Side-chain changes in a nanobody against a flagellar hook-length control protein-like domain

The nanobody covers a mostly helical surface on its target, a flagellar hook-length control protein-like C-terminal domain-containing protein from Pseudomonadota. Two stretches of the target chain form this surface, where leucine, methionine and phenylalanine side chains lie among polar and acidic ones. All structures and binding effects described here are computed predictions, not measurements.

Target sequence: MFMRGARVTFTNELMKNSVVSFMSQNTDLRNDMMLTFRVHLSDNALLLVQLFPSEGEAAEYDKGVAPLVEQIRDMGAKIDMLSGDSSHFKVAGDLRLNQLHGEAR

Starting nanobody sequence: QVQLQESGGGLVQAGGSLRLSCVASGRIDSDVIMVWFRQAPGKERKFVAAIIRDKTDYAESVKGRFTISRDNAKNTVHLQMNSLKPEDTAVYYCHSFNLGELLSYWGKGTQVTVSS

Backbone model:
């Protein structure tokens, strides 16, 4: 499994909220992405976390979102990409995705 | 293709006011984020104010002094700048970003100079 992360600092909160909404509707769980969530670090900053079956699926996802990334960088966002093979990924024995009440689509 | 044109810049004394306008040549849907940025010589371009639908956001340095507004009928965004300070001196750029189409456009900028 391959973990992808990014720390993103936007120039303003309105831009952050708009991009998050766009991603939730259009790019989340694409390219066999297994899981995604965001940690809101501040009003204008977040940590994006994504899990893929392998680096290949993550690379295809990156191609698909490259236009979005280019636009938000041009507007002044600072993006620090993080990635690597995951290890020791564990899930509680009785945890089910519907118990998380997170939007998967 | 959308083209953006800023106007309303100029020279003003500290404490004065200016109103910037940004006119778009094409339709700007209500789901487009309109943003004012500014850039002083030798410095990075910085966020000033943004508007989408009825929501607005401002840089801390301009809150209470600047007001962004949009006239959808005229495809125009305004920036009312009050209580101007010398540190507000910059080229002001209008920017539009359509997240649905991943299209964005920049204006050519308008100079604002605040003298002490």
């Amino acid at each position: 499994m391959f973990m992808r992360g990014a720390r993103v600092t936007f120039t303003n909160e309105l831009m952050k909220n708009s991009v998050v909404s766009f991603m939730s509707q259009n790019t989340d769980l694409r390219n066999d992405m297994m899981l995604t969530f965001r940690v809101h670090l501040s009003d204008n900053a977040l940590l994006l976390v994504q899990l893929f079956p392998s680096e290949g699926e993550a690379a295809e996802y990156d191609k698909g979102v490259a236009p979005l990334v280019e636009q938000i960088r041009d507007m002044g966002a600072k993006i620090d990409m993080l990635s690597g093979d995951s290890s020791h990924f564990k899930v509680a024995g009785d945890l089910r995705l519907n118990q998380l009440h997170g939007e998967a689509r | 293709q959308v083209q953006l044109q800023e106007s309303g810049g100029g020279l003003v004394q500290a404490g004065g006011s200016l109103r910037l306008s940004c006119v778009a040549s094409g339709r700007i849907d209500s789901d487009v984020i309109m943003v004012w940025f500014r850039q002083a010589p030798g410095k990075e371009r910085k966020f000033v104010a943004a508007i989408i639908r009825d929501k607005t956001d401002y840089a801390e340095s301009v809150k209470g002094r600047f007001t962004i507004s949009r006239d959808n009928a005229k495809n125009t965004v305004h920036l009312q700048m009050n209580s101007l300070k010398p540190e507000d001196t910059a080229v002001y750029y209008c920017h539009s970003f359509n997240l649905g189409e991943l299209l964005s456009y920049w204006g050519k900028g308008t100079q604002v100079t605040v003298s002490s």

Numbering is sequential along each chain and follows no antibody scheme. In the starting model, the nanobody's CDR1 loop meets target Met15 and Ser18, CDR2 meets Glu13 and Leu14, and CDR3 spans both helical stretches, from Met15 and Phe22 to Leu68, Gln71 and Met75. Framework residues cover target Thr11, Asn12, Asp74 and Met75. Every change is in the nanobody, and each mutant is compared with the baseline, the best design so far, beginning with the starting sequence.

The mutant combining p.Asp57Arg, p.Gly100Lys and p.Ser104Leu ranks far lower. In the baseline, binder Asp57 hydrogen-bonds to the backbone of target Glu13 and Leu14, binder Ser104 hydrogen-bonds to target Gln71, and binder Gly100 has no stable contact. The mutant cannot be placed reliably on the target. Losing these polar side chains is a plausible cause, but the changes cannot be separated.

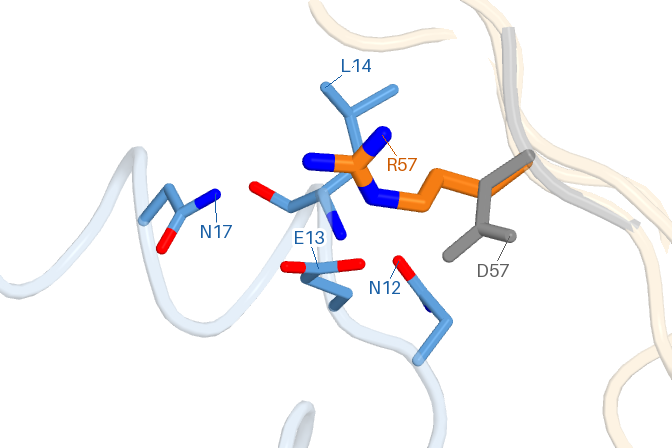
The p.Asp57Arg change is overlaid on the baseline pose, with the old side chain gray, the new one orange, and target Asn12, Glu13, Leu14 and Asn17 blue. Each close-up shows one of several predicted models, with close polar atoms joined by dashes; the text follows the consensus of the predictions, so the two can differ.

With p.Asp57Leu, p.Leu99Lys and p.Ser104Ile, the nanobody is predicted to bind far worse. The same hydrogen-bonding side chains give way to hydrocarbon, while binder Leu99, which lies against target Ser18 and Phe22, becomes charged. Each swap seems a poor match for its surroundings, although no dependable arrangement of the complex emerges to confirm this.

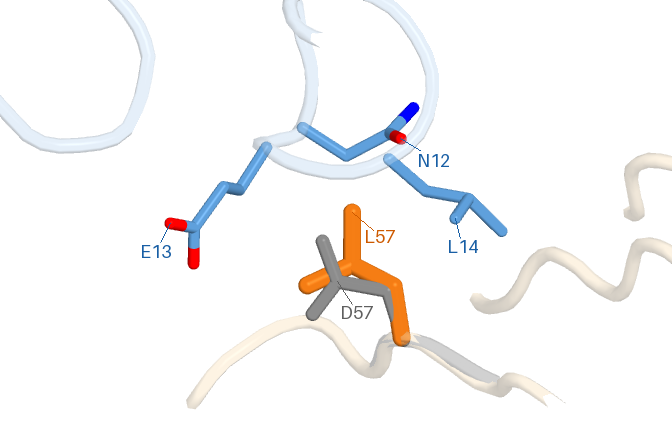
The p.Asp57Leu change is overlaid on the baseline pose near target Asn12, Glu13 and Leu14.

The set p.Ile52Leu, p.Leu102Tyr and p.Ser104Asp is computed to be strongly unfavorable. Binder Ile52 originally rests on target Leu14, and binder Leu102 on target Phe22 and Leu68. Tyrosine may be too bulky there, and the new aspartate may be repelled by target Asp74, but the mutant's contacts are unresolved.

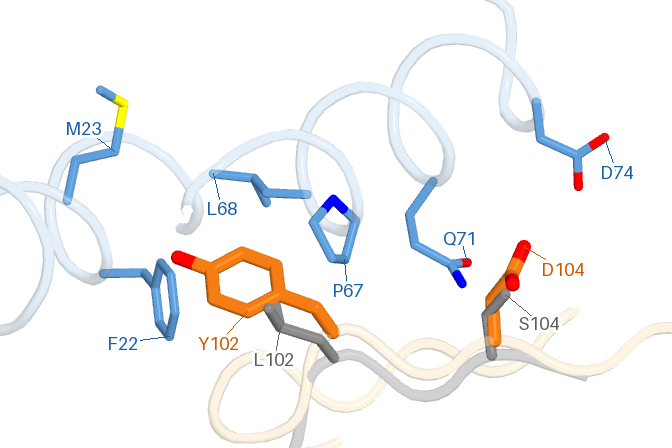
The p.Leu102Tyr and p.Ser104Asp changes are superimposed on the baseline pose beside target Phe22, Leu68, Gln71 and Asp74.

A mutant carrying p.Lys55Gly, p.Thr56Ile and p.Gly100Ala ranks lower. Binder Lys55 packs against target Leu14, a contact that glycine nearly abolishes. Isoleucine at 56 only grazes that leucine, as threonine does, and alanine at 100 just reaches target Phe22. The added hydrocarbon apparently fails to make up for the lost packing.

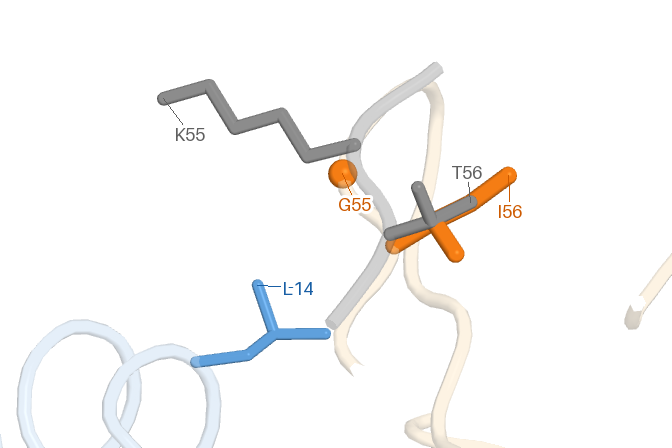
The p.Lys55Gly and p.Thr56Ile changes are shown with target Leu14.

Together, p.Ile33Val, p.Ile52Tyr and p.Lys55Val give much worse predicted binding. In the baseline, binder Ile33 lies on target Met15 and Ser18, while binder Ile52 and Lys55 share target Leu14. Reshaping all of them at once may spoil the fit around this helix, though the mutant's placement is too uncertain to show how.

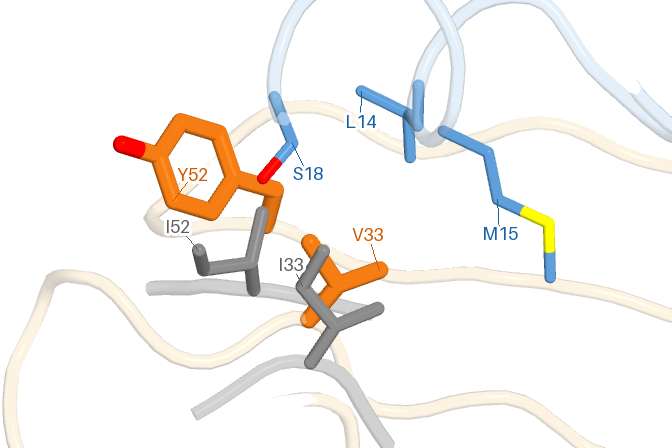
The p.Ile52Tyr and p.Ile33Val changes appear with target Leu14, Met15 and Ser18.

On its own, p.Ser104Tyr is computed to be strongly unfavorable. The small serine that hydrogen-bonds to target Gln71 becomes a large aromatic residue, and the nanobody no longer settles into a credible position. Since tyrosine also has a hydroxyl group, the likely difficulty is size.

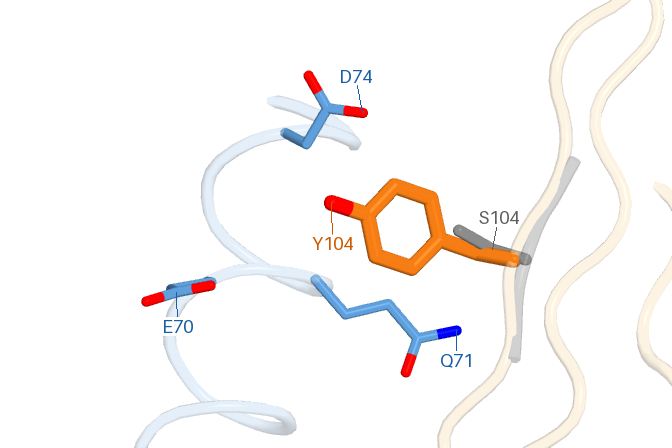
The p.Ser104Tyr change is shown beside target Glu70, Gln71 and Asp74.

The combination of p.Ile51Pro, p.Asp57Trp and p.Ser104Arg ranks far below the baseline. Binder Ile51 has only marginal contact with target Leu14, so proline would more likely act by distorting CDR2. The other changes put large residues in place of compact hydrogen-bonding ones. No trustworthy model of the complex is available to distinguish these effects.

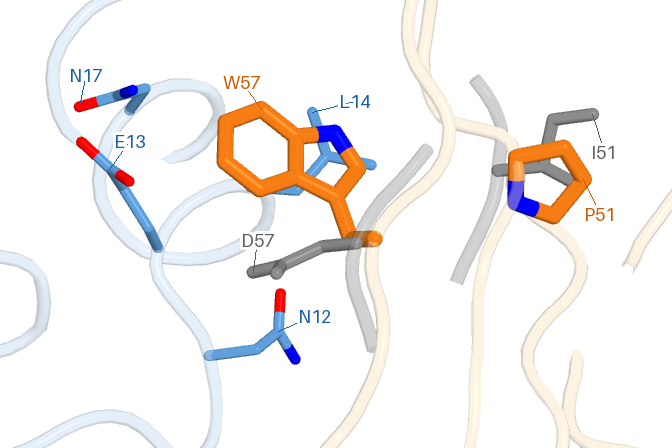
The p.Asp57Trp and p.Ile51Pro changes are overlaid on the baseline pose with target Asn12, Glu13, Leu14 and Asn17.

The mutant with p.Ala50Val, p.Leu99Ile and p.Ser104Glu is predicted to bind much worse. Binder Ala50 only brushes target Asn12 and Leu14, and the new contacts cannot be assigned. Branching near the backbone at 50 and 99 could disturb the fit, as could a longer, acidic residue beside target Gln71 and Asp74.

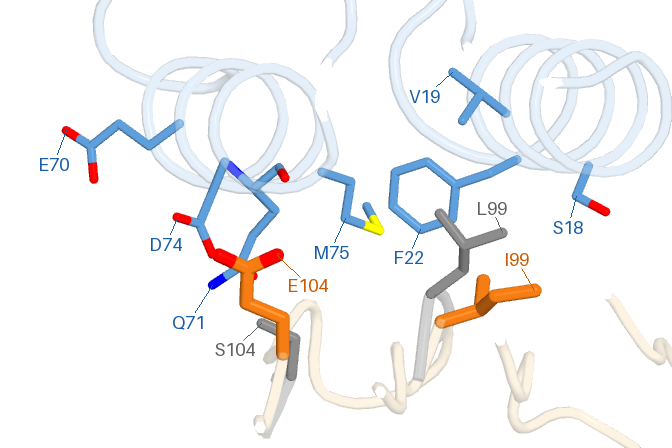
The p.Leu99Ile and p.Ser104Glu changes are placed on the baseline pose near target Ser18, Phe22, Gln71 and Asp74.

Introducing p.Phe97Leu, p.Leu102Val and p.Ser104Gly is computed to be highly unfavorable. Binder Phe97 normally bridges the helices through target Met15, Gln71 and Met75, and binder Leu102 does so through Phe22 and Leu68. All three side chains shrink, which may leave too little packing surface. The binding geometry becomes uncertain, and no single change can be blamed.

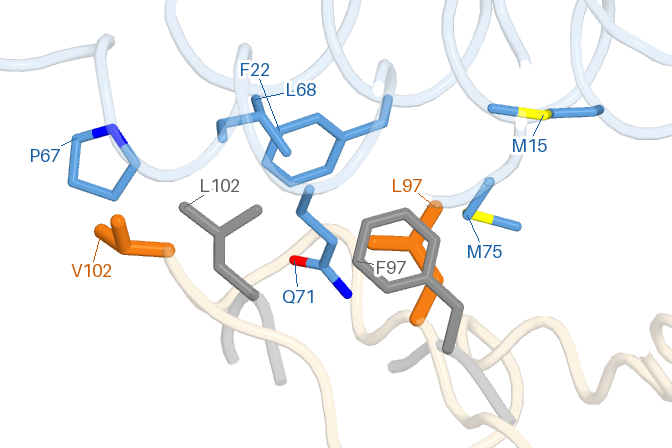
The p.Phe97Leu and p.Leu102Val changes appear among target Met15, Phe22, Leu68, Gln71 and Met75.

With p.Ile33Val, p.Asp57Asn and p.Leu99Ala, the design ranks far lower. The shorter side chains at 33 and 99 would offer less to target Met15, Ser18 and Phe22, while asparagine keeps the shape of aspartate without its charge. Either loss could matter, but the mutant has no well-defined position from which to judge.

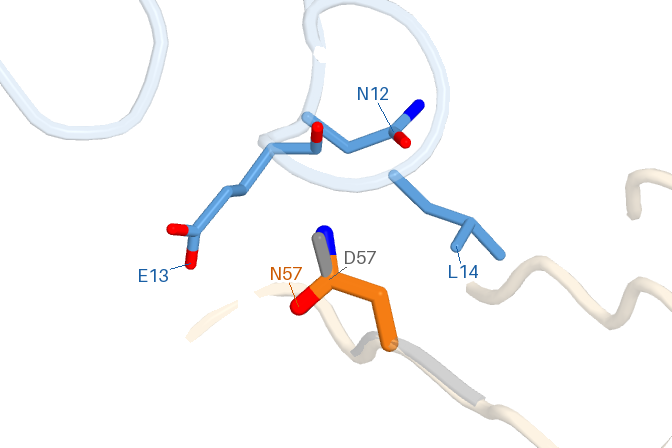
The p.Asp57Asn change is superimposed on the baseline pose beside target Asn12, Glu13 and Leu14.

The single change p.Ala50Pro is predicted to weaken binding greatly. Alanine's faint contacts with target Asn12 and Leu14 do not explain so large an effect, and the mutant cannot be positioned with confidence. Proline restricts the backbone and removes an amide hydrogen, so it may deform the start of CDR2.

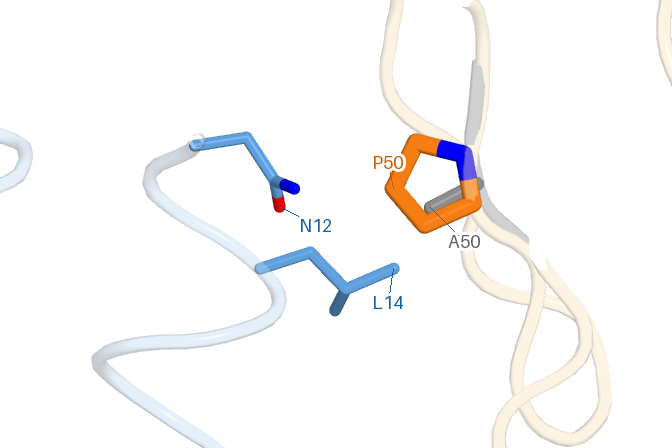
The p.Ala50Pro change is shown with target Asn12 and Leu14.

The mutant bearing p.Lys55Val, p.Phe97Met and p.Ser104Asn ranks lower. It shortens a side chain lying on target Leu14, trades the ring on target Met15, Gln71 and Met75 for a flexible chain, and enlarges a hydrogen-bond partner of Gln71. Its own interface is poorly determined, so the cause remains open.

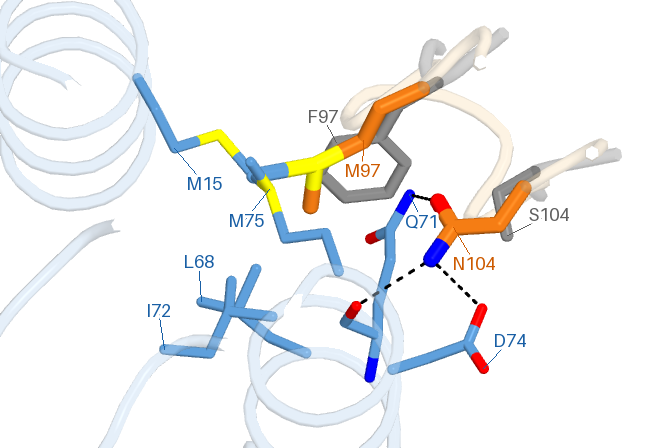
The p.Phe97Met and p.Ser104Asn changes are drawn with target Met15, Gln71, Asp74 and Met75.

The single change p.Ile33Leu is computed to be favorable. Isoleucine at this CDR1 position contacts target Met15 and Ser18, whereas leucine contacts Leu14 and Met15. Binder Phe97 also gains packing with target Ile72, and binder Leu99 with target Val19. Moving the branch point while keeping the volume seems to seat the nanobody better on the hydrophobic surface. This mutant becomes the baseline.

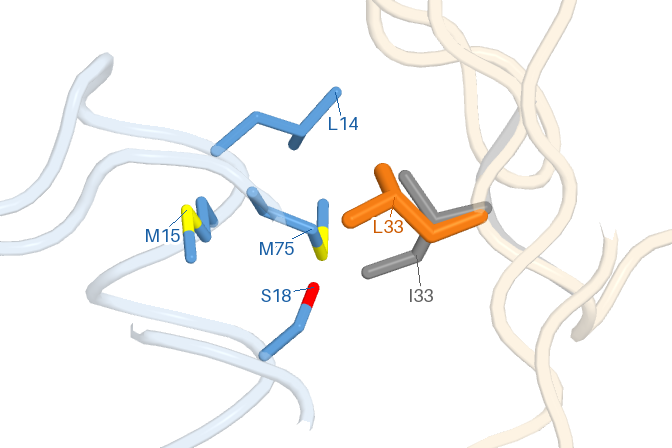
The p.Ile33Leu change is shown with target Leu14, Met15, Ser18 and Met75.

Adding p.Gly100Pro, p.Leu103Glu and p.Ser104Gly yields a mutant predicted to bind better. Binder positions 100 and 103, previously without stable contacts, now lightly touch target Phe22 and Gln71, respectively. Glycine at 104 keeps a hydrogen bond to Gln71 through its backbone. Proline may stiffen CDR3, glutamate may suit an exposed position, and glycine may allow a closer approach, but their shares are unknown. All three join p.Ile33Leu in the baseline.

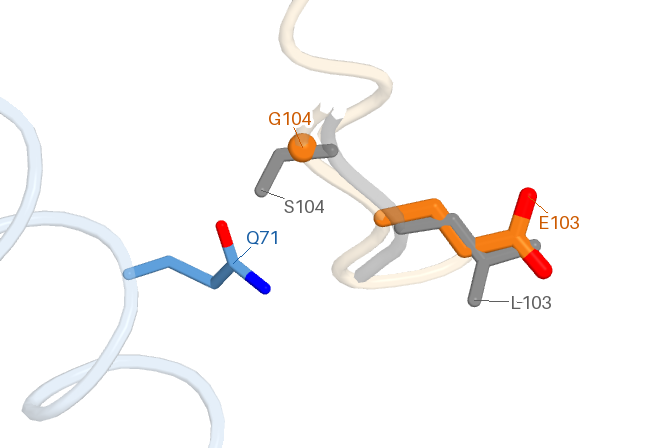
The p.Ser104Gly and p.Leu103Glu changes appear beside target Gln71.

Against this baseline, p.Phe97Tyr ranks far lower. Tyrosine keeps the ring's packing with target Gln71 and Met75 and adds a hydrogen bond to Gln71, as does the backbone of binder Leu102. These contacts do not account for the decline. One possibility is that burying a hydroxyl group in largely nonpolar surroundings costs more than the new bonds return.

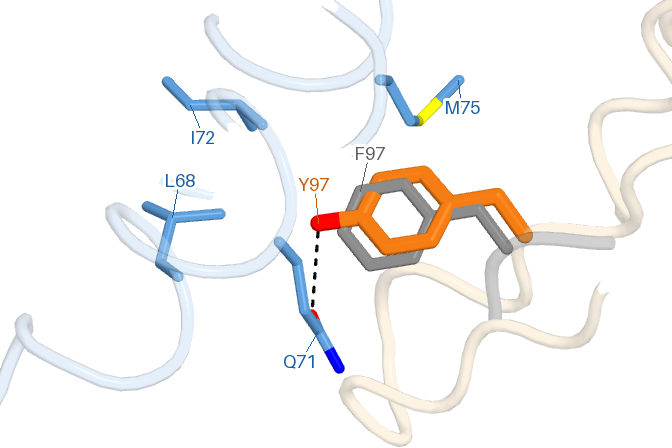
The p.Phe97Tyr change is drawn among target Leu68, Gln71, Ile72 and Met75.

The p.Leu102Lys mutant is predicted to bind far worse. Binder Leu102 lies against target Phe22, Pro67 and Leu68, and lysine retains Phe22 and Pro67 but loses Leu68. A slender chain with a charged tip probably fills this hydrophobic patch less well than branched leucine.

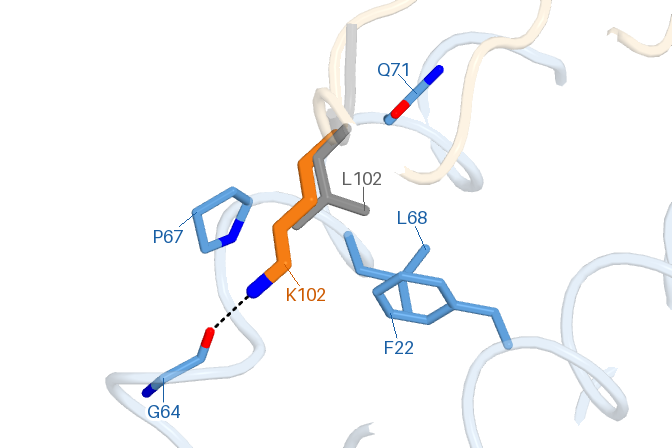
The p.Leu102Lys change is shown with target Phe22, Pro67, Leu68 and Gln71.

Combining p.Leu99Val, p.Glu103Arg and p.Gly104Asp is computed to be strongly unfavorable. Valine keeps target Ser18 and Phe22 but no longer reaches Val19, and arginine, like glutamate, only skims target Gln71. The aspartate and the backbone of binder Leu102 both hydrogen-bond to Gln71. In the framework, however, binder Phe37 loses target Met75, and binder Trp106 loses its hydrogen bond and packing with target Asp74. The side chain at 104 may push this edge away, although its effect is not isolated.

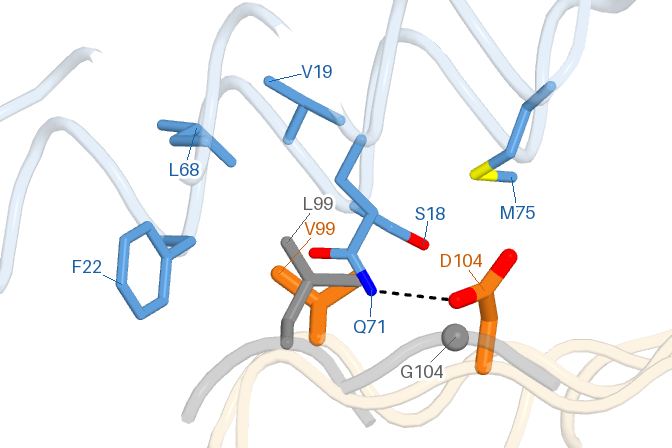
The p.Leu99Val and p.Gly104Asp changes appear with target Ser18, Val19, Phe22, Gln71 and Met75.

Alone, p.Asp57Met ranks far lower. Baseline Asp57 hydrogen-bonds to the backbone of target Glu13 and packs against Leu14, despite lying near the negative charge of Glu13. Methionine would remove that repulsion, yet it leaves the complex without a reliable geometry. Target Glu13 and Leu14 begin a helix, where exposed backbone amides suit a carboxylate, and this may explain why every mutant replacing Asp57 fares poorly.

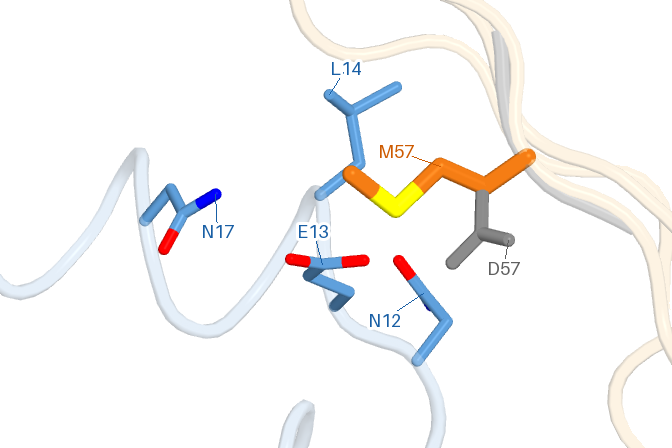
The p.Asp57Met change is overlaid on the baseline pose near target Asn12, Glu13, Leu14 and Asn17.

The p.Gly104Ala mutant is predicted to bind worse. Glycine's backbone hydrogen bond to target Gln71 gives way to a glancing contact. The backbone of binder Leu102 picks up a bond to Gln71, but binder Trp106 loses its packing with target Asp74. In this version of the loop, even a methyl group appears to hinder close approach.

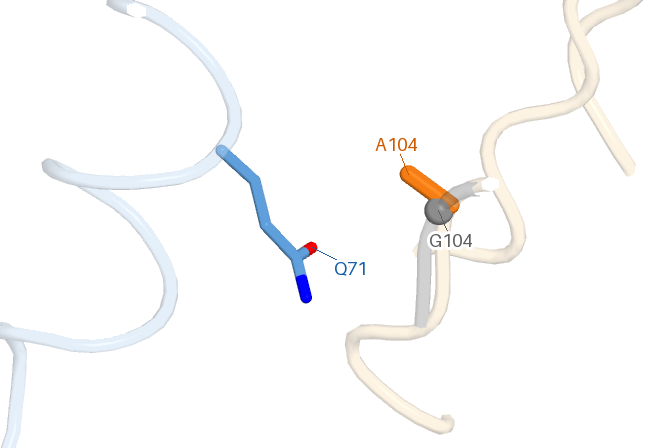
The p.Gly104Ala change is shown beside target Gln71.

The best design overall carries p.Ile33Leu, p.Gly100Pro, p.Leu103Glu and p.Ser104Gly. It ranks far higher than the starting nanobody, and its interface is predicted with moderate confidence.

Final nanobody sequence: QVQLQESGGGLVQAGGSLRLSCVASGRIDSDVLMVWFRQAPGKERKFVAAIIRDKTDYAESVKGRFTISRDNAKNTVHLQMNSLKPEDTAVYYCHSFNLPELEGYWGKGTQVTVSS

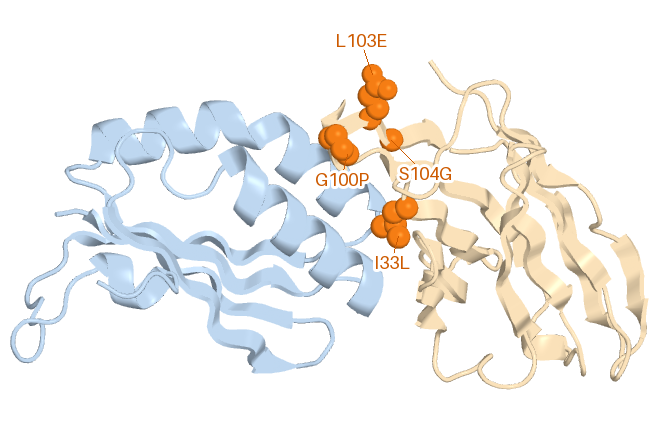
The whole final complex is shown with the target pale blue, the nanobody pale orange and the side chains that differ from the start as orange spheres.

The predictions favor a binder that covers this target's helices with closely fitted nonpolar side chains. These are leucine at binder position 33 on target Met15, phenylalanine at 97 on Gln71 and Met75, leucine at 99 on Ser18, Val19 and Phe22, and leucine at 102 on Phe22, Pro67 and Leu68. Binder Ile52 and Lys55 cover target Leu14, although they, like Leu99, are varied only in combinations. Binder Phe37 and His95 on target Met75, Phe47 on Thr11 and Asn12, and Trp106 on Asp74 complete the modelled interface and are never varied.

For polar contacts, the predictions favor aspartate at binder position 57, facing the backbone at the start of the target helix, and glycine at 104, bonding to target Gln71, with Pro100 and Glu103 accompanying it in CDR3. They disfavor added bulk at 104, proline at 50, a hydroxyl on the ring at 97, lysine at 102 and replacement of Asp57. Extra hydrogen bonds to target Gln71 are not in themselves a sign of better predicted binding, particularly when packing elsewhere is lost.